# Mutations in a minibinder against GlnQ

The target was the glutamine transport ATP-binding protein GlnQ from Actinomycetes.

Target sequence: MFENVDLDVPAGAILVVHGAAGTGRTCLLLALAGRMRLASGAVRVGAHVLPDDHREVRRTVAVAAAGPALALEPRLRVGELIAERTWLAPGVTTAAVRAALDAVGLDVPGTLTAEELGTAGSARLALALSLAERPGAIVLDDLDRDCTPGQRREVWAAARQVAKTGVTLLTGSARPAPAELDTVPFELPALSTDRLPGDPAQEEAR

Starting binder sequence: SEPFFRNEDGEGPEAAPNNPRELLDGAGIEIYQEIVEKYGALIAEAKAEREAAGKSDKKTIREIDQRIAKLSYERKVEILNN

Predicted complex (target, then binder):
């Protein structure tokens, strides 16, 4: 019923919002997760269409990472982050987390901090913790930032594995997605002030 | 890294607004920015206290790190419940 959508991200697709990291990309991804209202237009996110299905989108879309303010806390250990998720998200079991970690190919000691995992490890951990919630879709912004070519392949391979389960991925990157992946691109306009002034979350990440 | 734009064969209507401000509710962006600014200031104060403590008291440094983690969690909850 939604042939008149302005952006169409079918179930199991990988959306890539291309553009500079900043408040604009973060807020767009939050809107696609039902966490901020669209001012106009209609967007299909997996099985749902915004704004009509706002509540269903909000309930079924997990935000794994969206800018520094919505990233894994770098000072917490993997084991602590897992325990936190099992306490906060009903129905997330140790078995579900283990299966999700296997799906993203992450096998690390629970004593490592998110900071010690590096960007690629943190992205895969964030993806796994959200996948363990059995969402319809996952937001994972800036997933290949500061990655070596090998780390980038690992992160995008993890994204592909998650999408193959039928989960829709809502991502952002300043770099082209790997050519072998079918992705849905969305170009974030390169305005002279595209990032909003004084985004403290980005400064804090430094 | 250089930005990547839509590929050569992506003929079709662009998503309606190309400008995030046109697609996004301005009130929502302002609330997000207020939350980020509020917690950013609190976290910056904690980080300054951490640096001022130097290496003199590991217990104090640990307590400050716990406070930063709590502030970061509260910020996340506030943003996601916006």
């Amino acid at each position: 019923m939604f042939e008149n959508v302005d952006l169409d991200v079918p179930a199991g697709a990988i959306l890539v919002v291309h553009g500079a990291a900043g408040t604009g990309r973060t807020c767009l991804l939050l809107a696609l997760a039902g966490r901020m209202r669209l001012a106009s237009g209609a967007v299909r996110v997996g099985a749902h269409v915004l704004p009509d299905d706002h509540r269903e989108v909000r309930r079924t879309v997990a935000v794994a990472a969206a800018g520094p303010a919505l990233a894994l806390e770098p000072r917490l250990r993997v084991g602590e982050l897992i325990a936190e998720r099992t306490w906060l998200a009903p129905g997330v079991t140790t078995a579900a987390v283990r299966a999700a970690l296997d799906a993203v190919g992450l096998d690390v000691p629970g004593t490592l901090t998110a900071e010690e995992l590096g960007t690629a490890g943190s992205a895969r951990l964030a993806l796994a913790l959200s996948l363990a919630e059995r969402p319809g879709a996952i937001v994972l912004d800036d997933l290949d930032r500061d990655c070596t070519p090998g780390q980038r392949r690992e992160v995008w391979a993890a994204a592909r594995q998650v999408a193959k389960t039928g989960v829709t991925l809502l991502t952002g990157s300043a770099r082209p997605a790997p050519a072998e992946l079918d992705t849905v691109p969305f170009e974030l306009p390169a305005l002279s002030t595209d990032r909003l002034p004084g985004d403290p979350a980005q400064e804090e990440a430094r | 890294s250089e930005p990547f734009f839509r590929n050569e064969d992506g003929e079709g209507p662009e998503a309606a607004p190309n400008n995030p401000r046109e697609l996004l509710d301005g009130a929502g962006i302002e609330i997000y920015q207020e939350i980020v600014e509020k917690y950013g200031a609190l976290i910056a104060e904690a980080k300054a206290e951490r640096e001022a403590a130097g290496k003199s008291d590991k217990k104090t440094i640990r307590e400050i790190d716990q406070r930063i983690a709590k502030l970061s969690y509260e910020r996340k909850v506030e943003i996601l419940n916006n």

All structures and outcomes were predicted by computation, and none was measured.

## Leu24Trp

Leu24Trp was predicted to be strongly unfavorable for binding relative to the starting design, which served as the first reference. Binder Leu24 lay in a loop and rested against target Cys27 and Leu28. With tryptophan there, the candidate could not be placed reliably on the target, perhaps because the indole ring was too bulky for this helical surface. Leucine was kept.

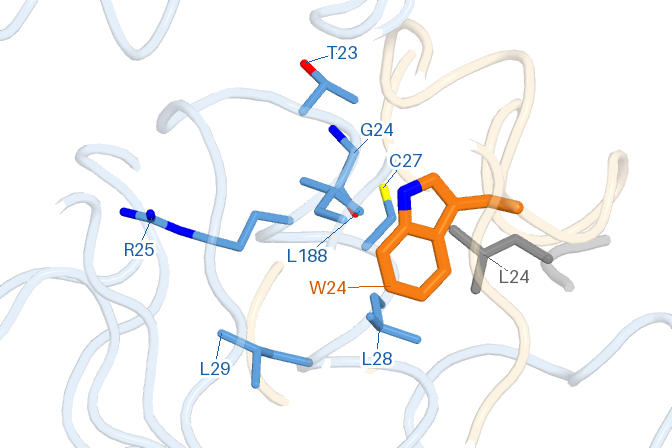
Leu24Trp laid onto the reference pose, with the old side chain in gray, the new one in orange and target residues, including Cys27, Leu28 and Leu188, in blue. Only one of the repeated predictions is pictured each time, with dashes for its possible hydrogen bonds; the text follows the consensus of the predictions, so the two can differ.

## Val36Phe

With Val36Phe in the binder, predicted binding worsened sharply. Val36, in the binder's first helix, touched target Pro200 and Ala201, whereas the phenylalanine candidate had no dependable binding mode. The space beside these residues may have suited only a compact side chain, and valine stayed.

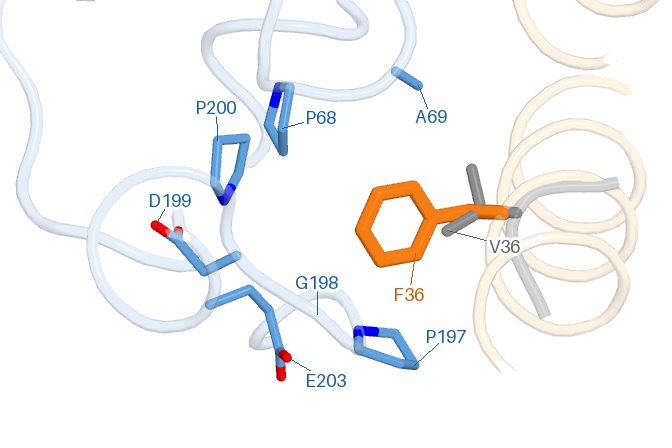
Val36Phe shown with target Pro68, Ala69 and Pro200.

## Ile68Gln

Once Ile68Gln was introduced, the binder was predicted to be neither tighter nor weaker. Ile68, in its second helix, only grazed target Glu73 and Arg75, and glutamine grazed just the latter. The pose shifted, bringing binder Arg50 against target Arg75 while binder Ile43 and Lys47 lost their contacts with target Glu204. Position 68 appeared peripheral enough to accept a polar residue, but the mutation was not adopted.

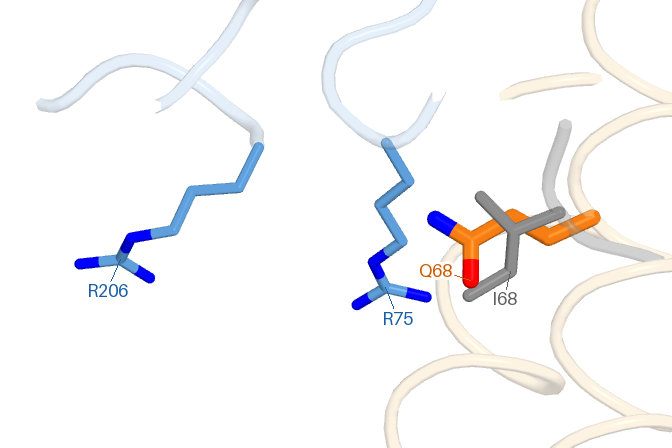
Ile68Gln shown with target Arg75 and Arg206.

## Arg75Ala

Arg75Ala was computed to be highly unfavorable for binding. From the second helix, binder Arg75 lay against target Ala69 and formed a salt bridge with target Glu204. Alanine removed both reach and charge, either of which might explain why no reliable complex emerged. The reference was unchanged.

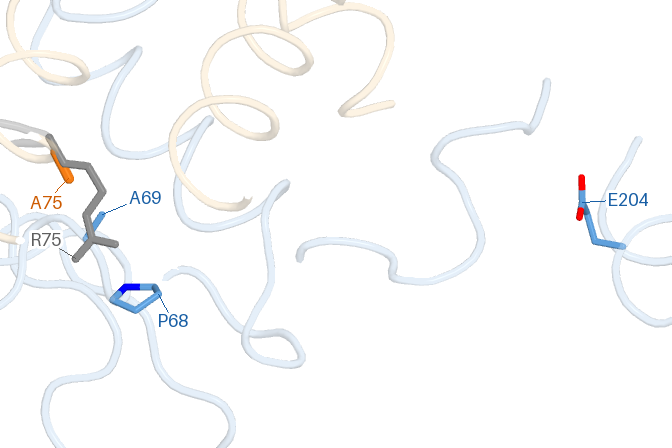
Binder Arg75Ala shown with target Pro68, Ala69 and Glu204.

## Leu23Tyr

Modelled binding worsened greatly with Leu23Tyr, which was rejected. Binder Leu23 tied its loop to target Ala39 through a hydrogen bond between the two backbones, and the tyrosine candidate's placement was uncertain. Tyrosine has the same backbone groups, so its larger, more polar side chain may have kept the loop from seating.

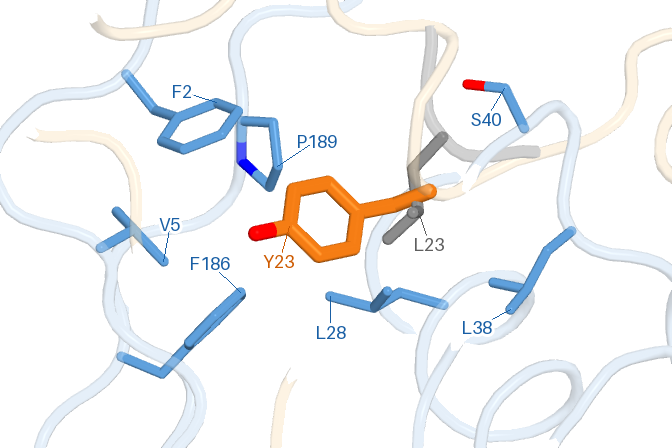
Leu23Tyr shown with target Val5, Leu28, Leu38 and Phe186.

## Leu80Arg

After Leu80Arg was introduced, the binder was expected to bind much more weakly. Leu80, late in the binder's second helix, nestled against target Arg35, Val63 and Leu70, and its backbone hydrogen-bonded to target Arg35 and Arg58. The candidate had no trustworthy pose and was dropped. A long, positively charged side chain probably suited neither the hydrophobic residues nor the arginines of this site.

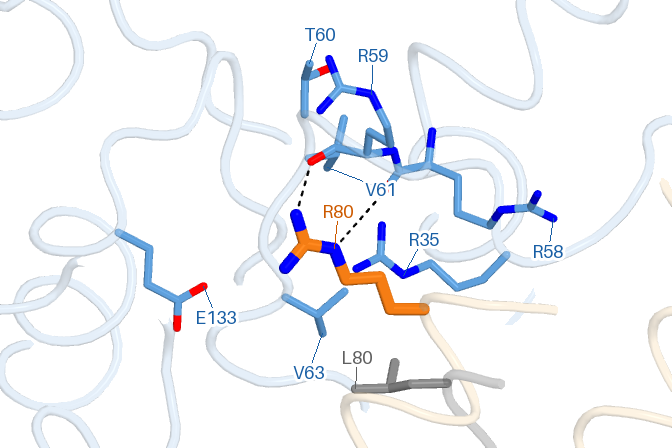
Leu80Arg shown with target Arg35, Arg58 and Val63.

## Ile79Glu

Ile79Glu was strongly unfavorable for predicted binding. Ile79, in the binder's second helix, made a hydrophobic contact with target Leu70, and glutamate left the binding mode unresolved. The likely cost was stripping water from a carboxylate to hold it against a nonpolar side chain. Isoleucine was retained.

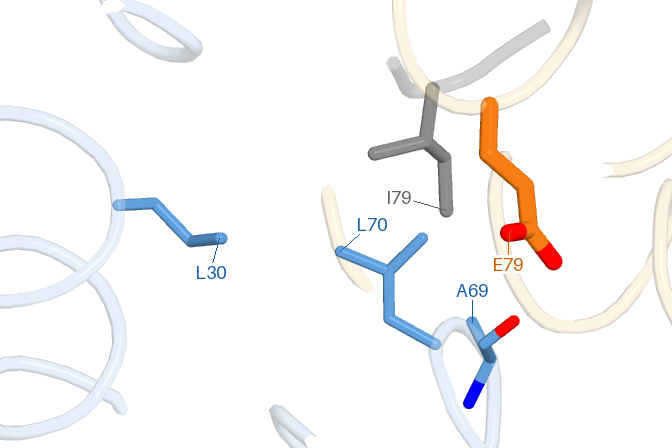
Ile79Glu shown with target Leu30, Ala69 and Leu70.

## Tyr73Trp

With Tyr73Trp, predicted binding held steady. Tyr73, in the binder's second helix, leaned on target Leu88, which tryptophan only brushed. Loosening this contact had little effect, suggesting that it contributed little. The reference kept tyrosine.

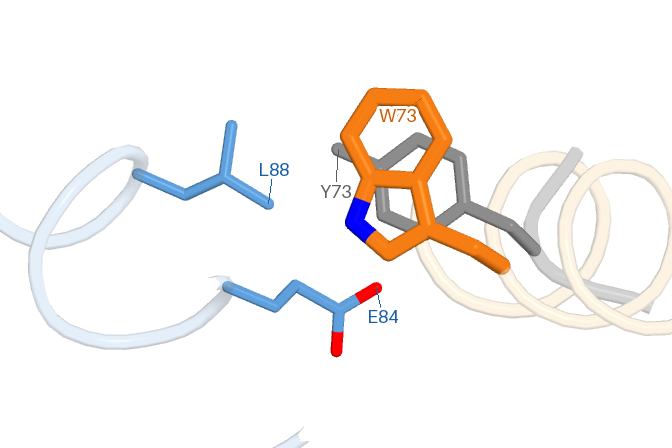
Tyr73Trp shown with target Glu84 and Leu88.

## Glu2Ile

Once Glu2Ile was introduced, the binder was predicted to bind more tightly, and this candidate became the reference. Position 2 lay in the binder's N-terminal loop, where neither glutamate nor isoleucine made a persistent contact with the target. The pose shifted, but the contacts did not explain the gain.

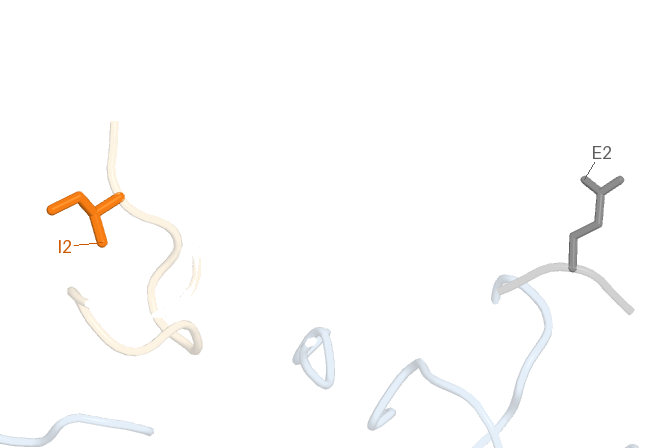
Glu2Ile with the old binder laid onto the new pose and no target residue near enough to draw.

## Arg75Leu

Arg75Leu was computed to be unfavorable for binding and was not kept. In the current reference, binder Arg75 still touched target Ala69, although its salt bridge was no longer seen. Leucine preserved the Ala69 contact, but the binder moved and its Tyr73 left target Leu88. Together with the alanine result, this suggested that nonpolar bulk replaced only part of what arginine supplied.

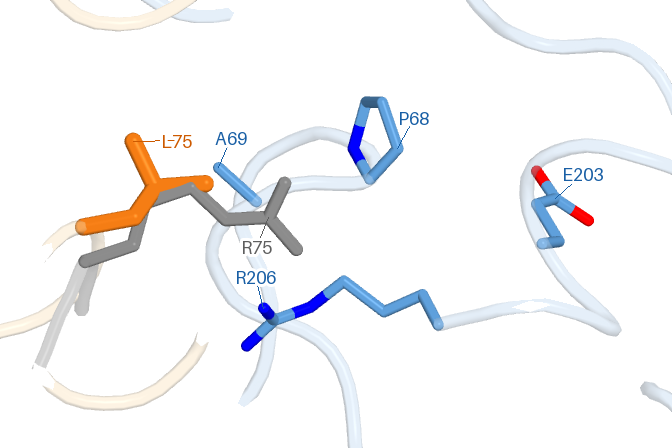
Binder Arg75Leu shown with target Pro68, Ala69, Glu203 and Arg206.

## Leu80Val

Modelled binding worsened severely with Leu80Val, so leucine remained. Binder Leu80 had fitted against target Arg35, Val63 and Leu70, but the valine candidate could not be positioned with confidence. Hydrophobicity alone seemed insufficient: valine is shorter and branches nearer the backbone, and it may have underfilled the site or disturbed the end of the helix.

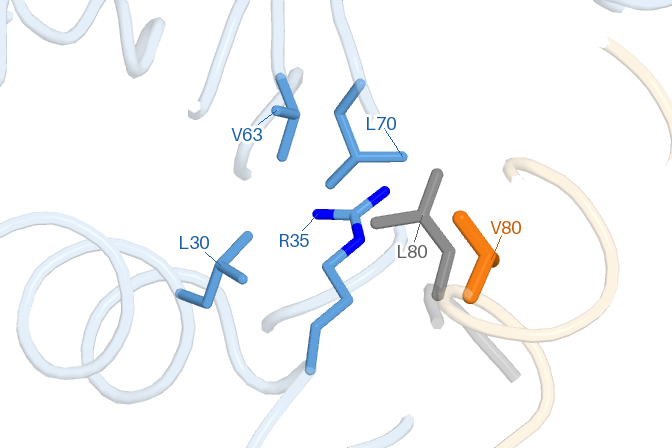
Leu80Val shown with target Leu30, Arg35, Val63 and Leu70.

## Asn18Arg

With Asn18Arg in place, the design was predicted to be a tighter binder. Asn18, in a binder loop, had no lasting target contact in the reference, whereas arginine lay against target Asp6 and formed a salt bridge with it. As the pose shifted, binder Arg21 met target Leu188 and binder Leu23 met target Leu28. Meanwhile, binder Ala69 and Ser72 lost contact with target Glu73, as did binder Tyr73 with target Leu88. The gains along the loop apparently outweighed the losses along the helix, and the mutation was carried forward.

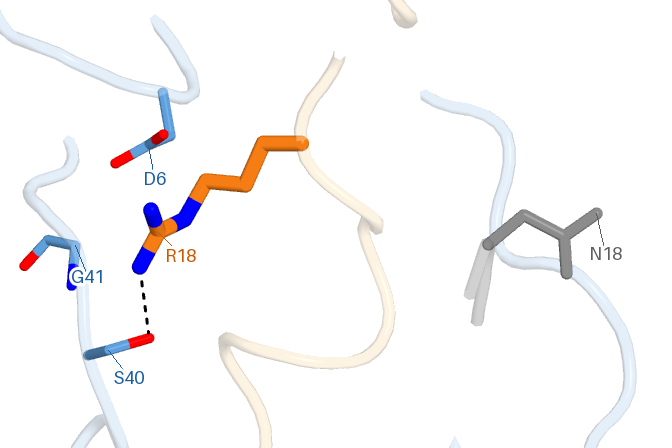
Asn18Arg shown with target Asp6, Ser40 and Gly41, the old binder laid onto the new pose.

## Asp25Gln

Asp25Gln was highly unfavorable for predicted binding. Asp25, in the same binder loop, touched target Arg37 and Ala39 and formed a salt bridge with that arginine. Glutamine merely skimmed target Leu38 and Ala39. The pose changed, separating binder Pro20 from target Phe186 and Pro189, and binder Arg21 from target Leu188. The short acidic side chain had probably helped position the loop, and it was kept.

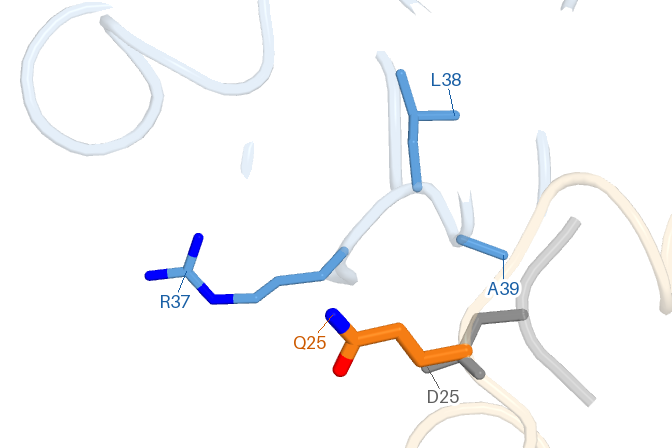
Asp25Gln shown with target Arg37, Leu38 and Ala39.

## Leu80Lys

With Leu80Lys, computed binding worsened greatly, and the candidate was discarded. Lysine lost the leucine's packing against target Arg35, Val63 and Leu70, along with the backbone hydrogen bonds, and made only a glancing contact with target Arg58. Binder Asp25 also lost its salt bridge to target Arg37. As with arginine and valine, the result pointed to a site matched to leucine in both shape and nonpolar character.

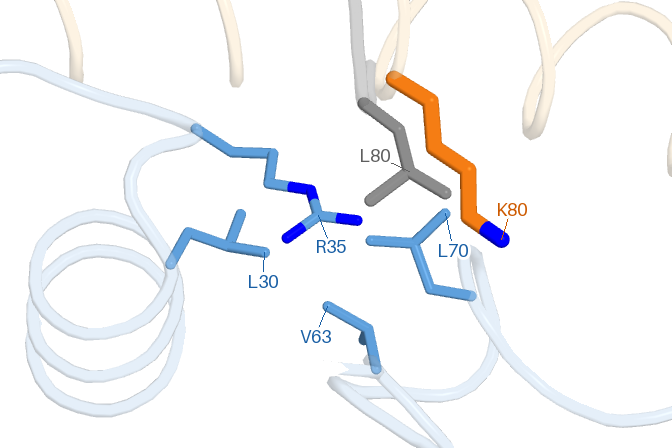
Leu80Lys shown with target Leu30, Arg35, Val63 and Leu70.

## Ser72Arg

Once Ser72Arg was introduced, the binder was expected to bind more tightly. Ser72, in its second helix, scarcely reached target Glu73 in the reference. Arginine formed a salt bridge with that glutamate and rested on target Pro74, while binder Leu24 gained a contact with target Leu188. Added length and a complementary charge plausibly suited this target loop, and the candidate became the reference.

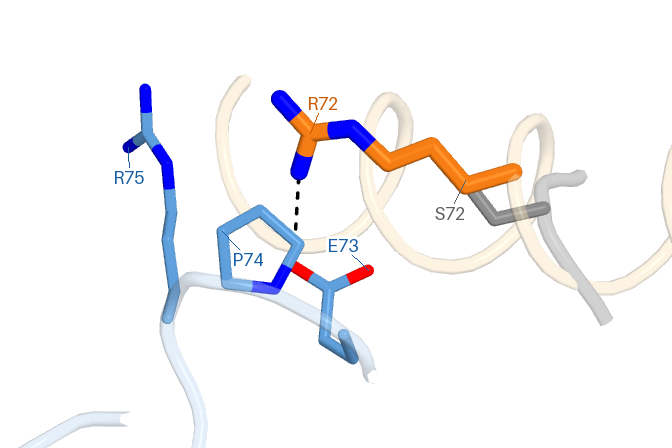
Ser72Arg shown with target Glu73, Pro74 and Arg75.

## Arg50Glu

Arg50Glu was predicted to be neutral for binding and was not adopted. Arg50, in the binder's first helix, sat near the like charge of target Arg75, and glutamate turned this pairing into a salt bridge. The contacts did not explain the lack of benefit, although charge pairs exposed to water often contribute little.

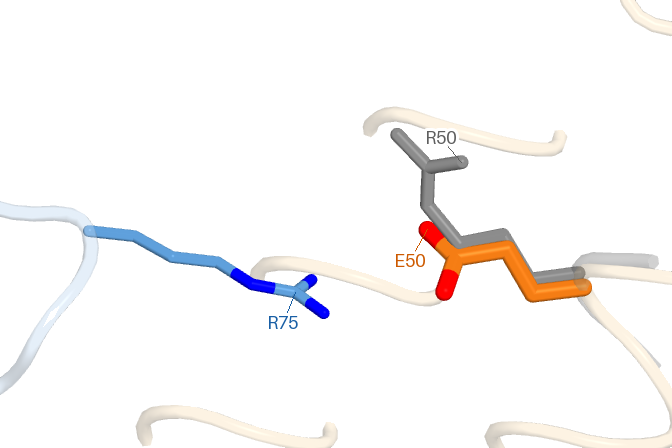
Binder Arg50Glu shown with target Arg75.

## Glu2Ile/Asn18Arg/Ser72Arg

The best design overall carried Glu2Ile/Asn18Arg/Ser72Arg. Its predicted binding was far better than that of the starting design, and its interface was modelled with confidence.

Final binder sequence: SIPFFRNEDGEGPEAAPRNPRELLDGAGIEIYQEIVEKYGALIAEAKAEREAAGKSDKKTIREIDQRIAKLRYERKVEILNN

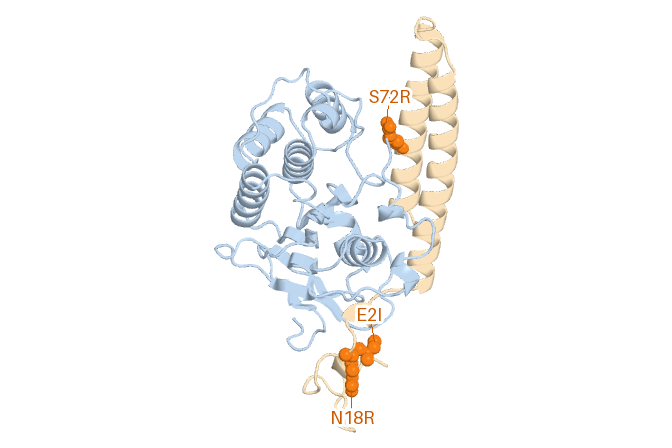
The whole final complex, with the target in pale blue, the binder in pale orange and the Glu2Ile/Asn18Arg/Ser72Arg side chains as orange spheres.

## What the predictions favored

In the binder loop, the predictions favored leucine over the aromatic residues tried at positions 23 and 24. Both leucines finished against target Leu28, and Leu23 kept its backbone hydrogen bond to target Ala39. Aspartate was preferred to glutamine at position 25, and arginine to asparagine at position 18. Their salt bridges to target Arg37 and Asp6, respectively, were not seen in the final complex, so charge pairing remained a tentative explanation.

In the binder's first helix, compact Val36 suited the site beside target Pro200. Binder Ile29, Tyr32 and Gln33 contacted the target helix around Cys27 but were not varied. In the second helix, the predictions favored long, basic side chains at binder positions 72 and 75, facing target Glu73 and Ala69, respectively. They also favored hydrophobic Ile79 and Leu80 against target Leu70. Binder positions 50, 68 and 73 each tolerated a mutation without benefit, and isoleucine helped at position 2 for no evident reason.

The changes to avoid, by these predictions, were aromatic bulk at binder positions 23, 24 and 36, loss of Asp25 or Arg75, an acidic residue at position 79, and a basic or shorter side chain at position 80.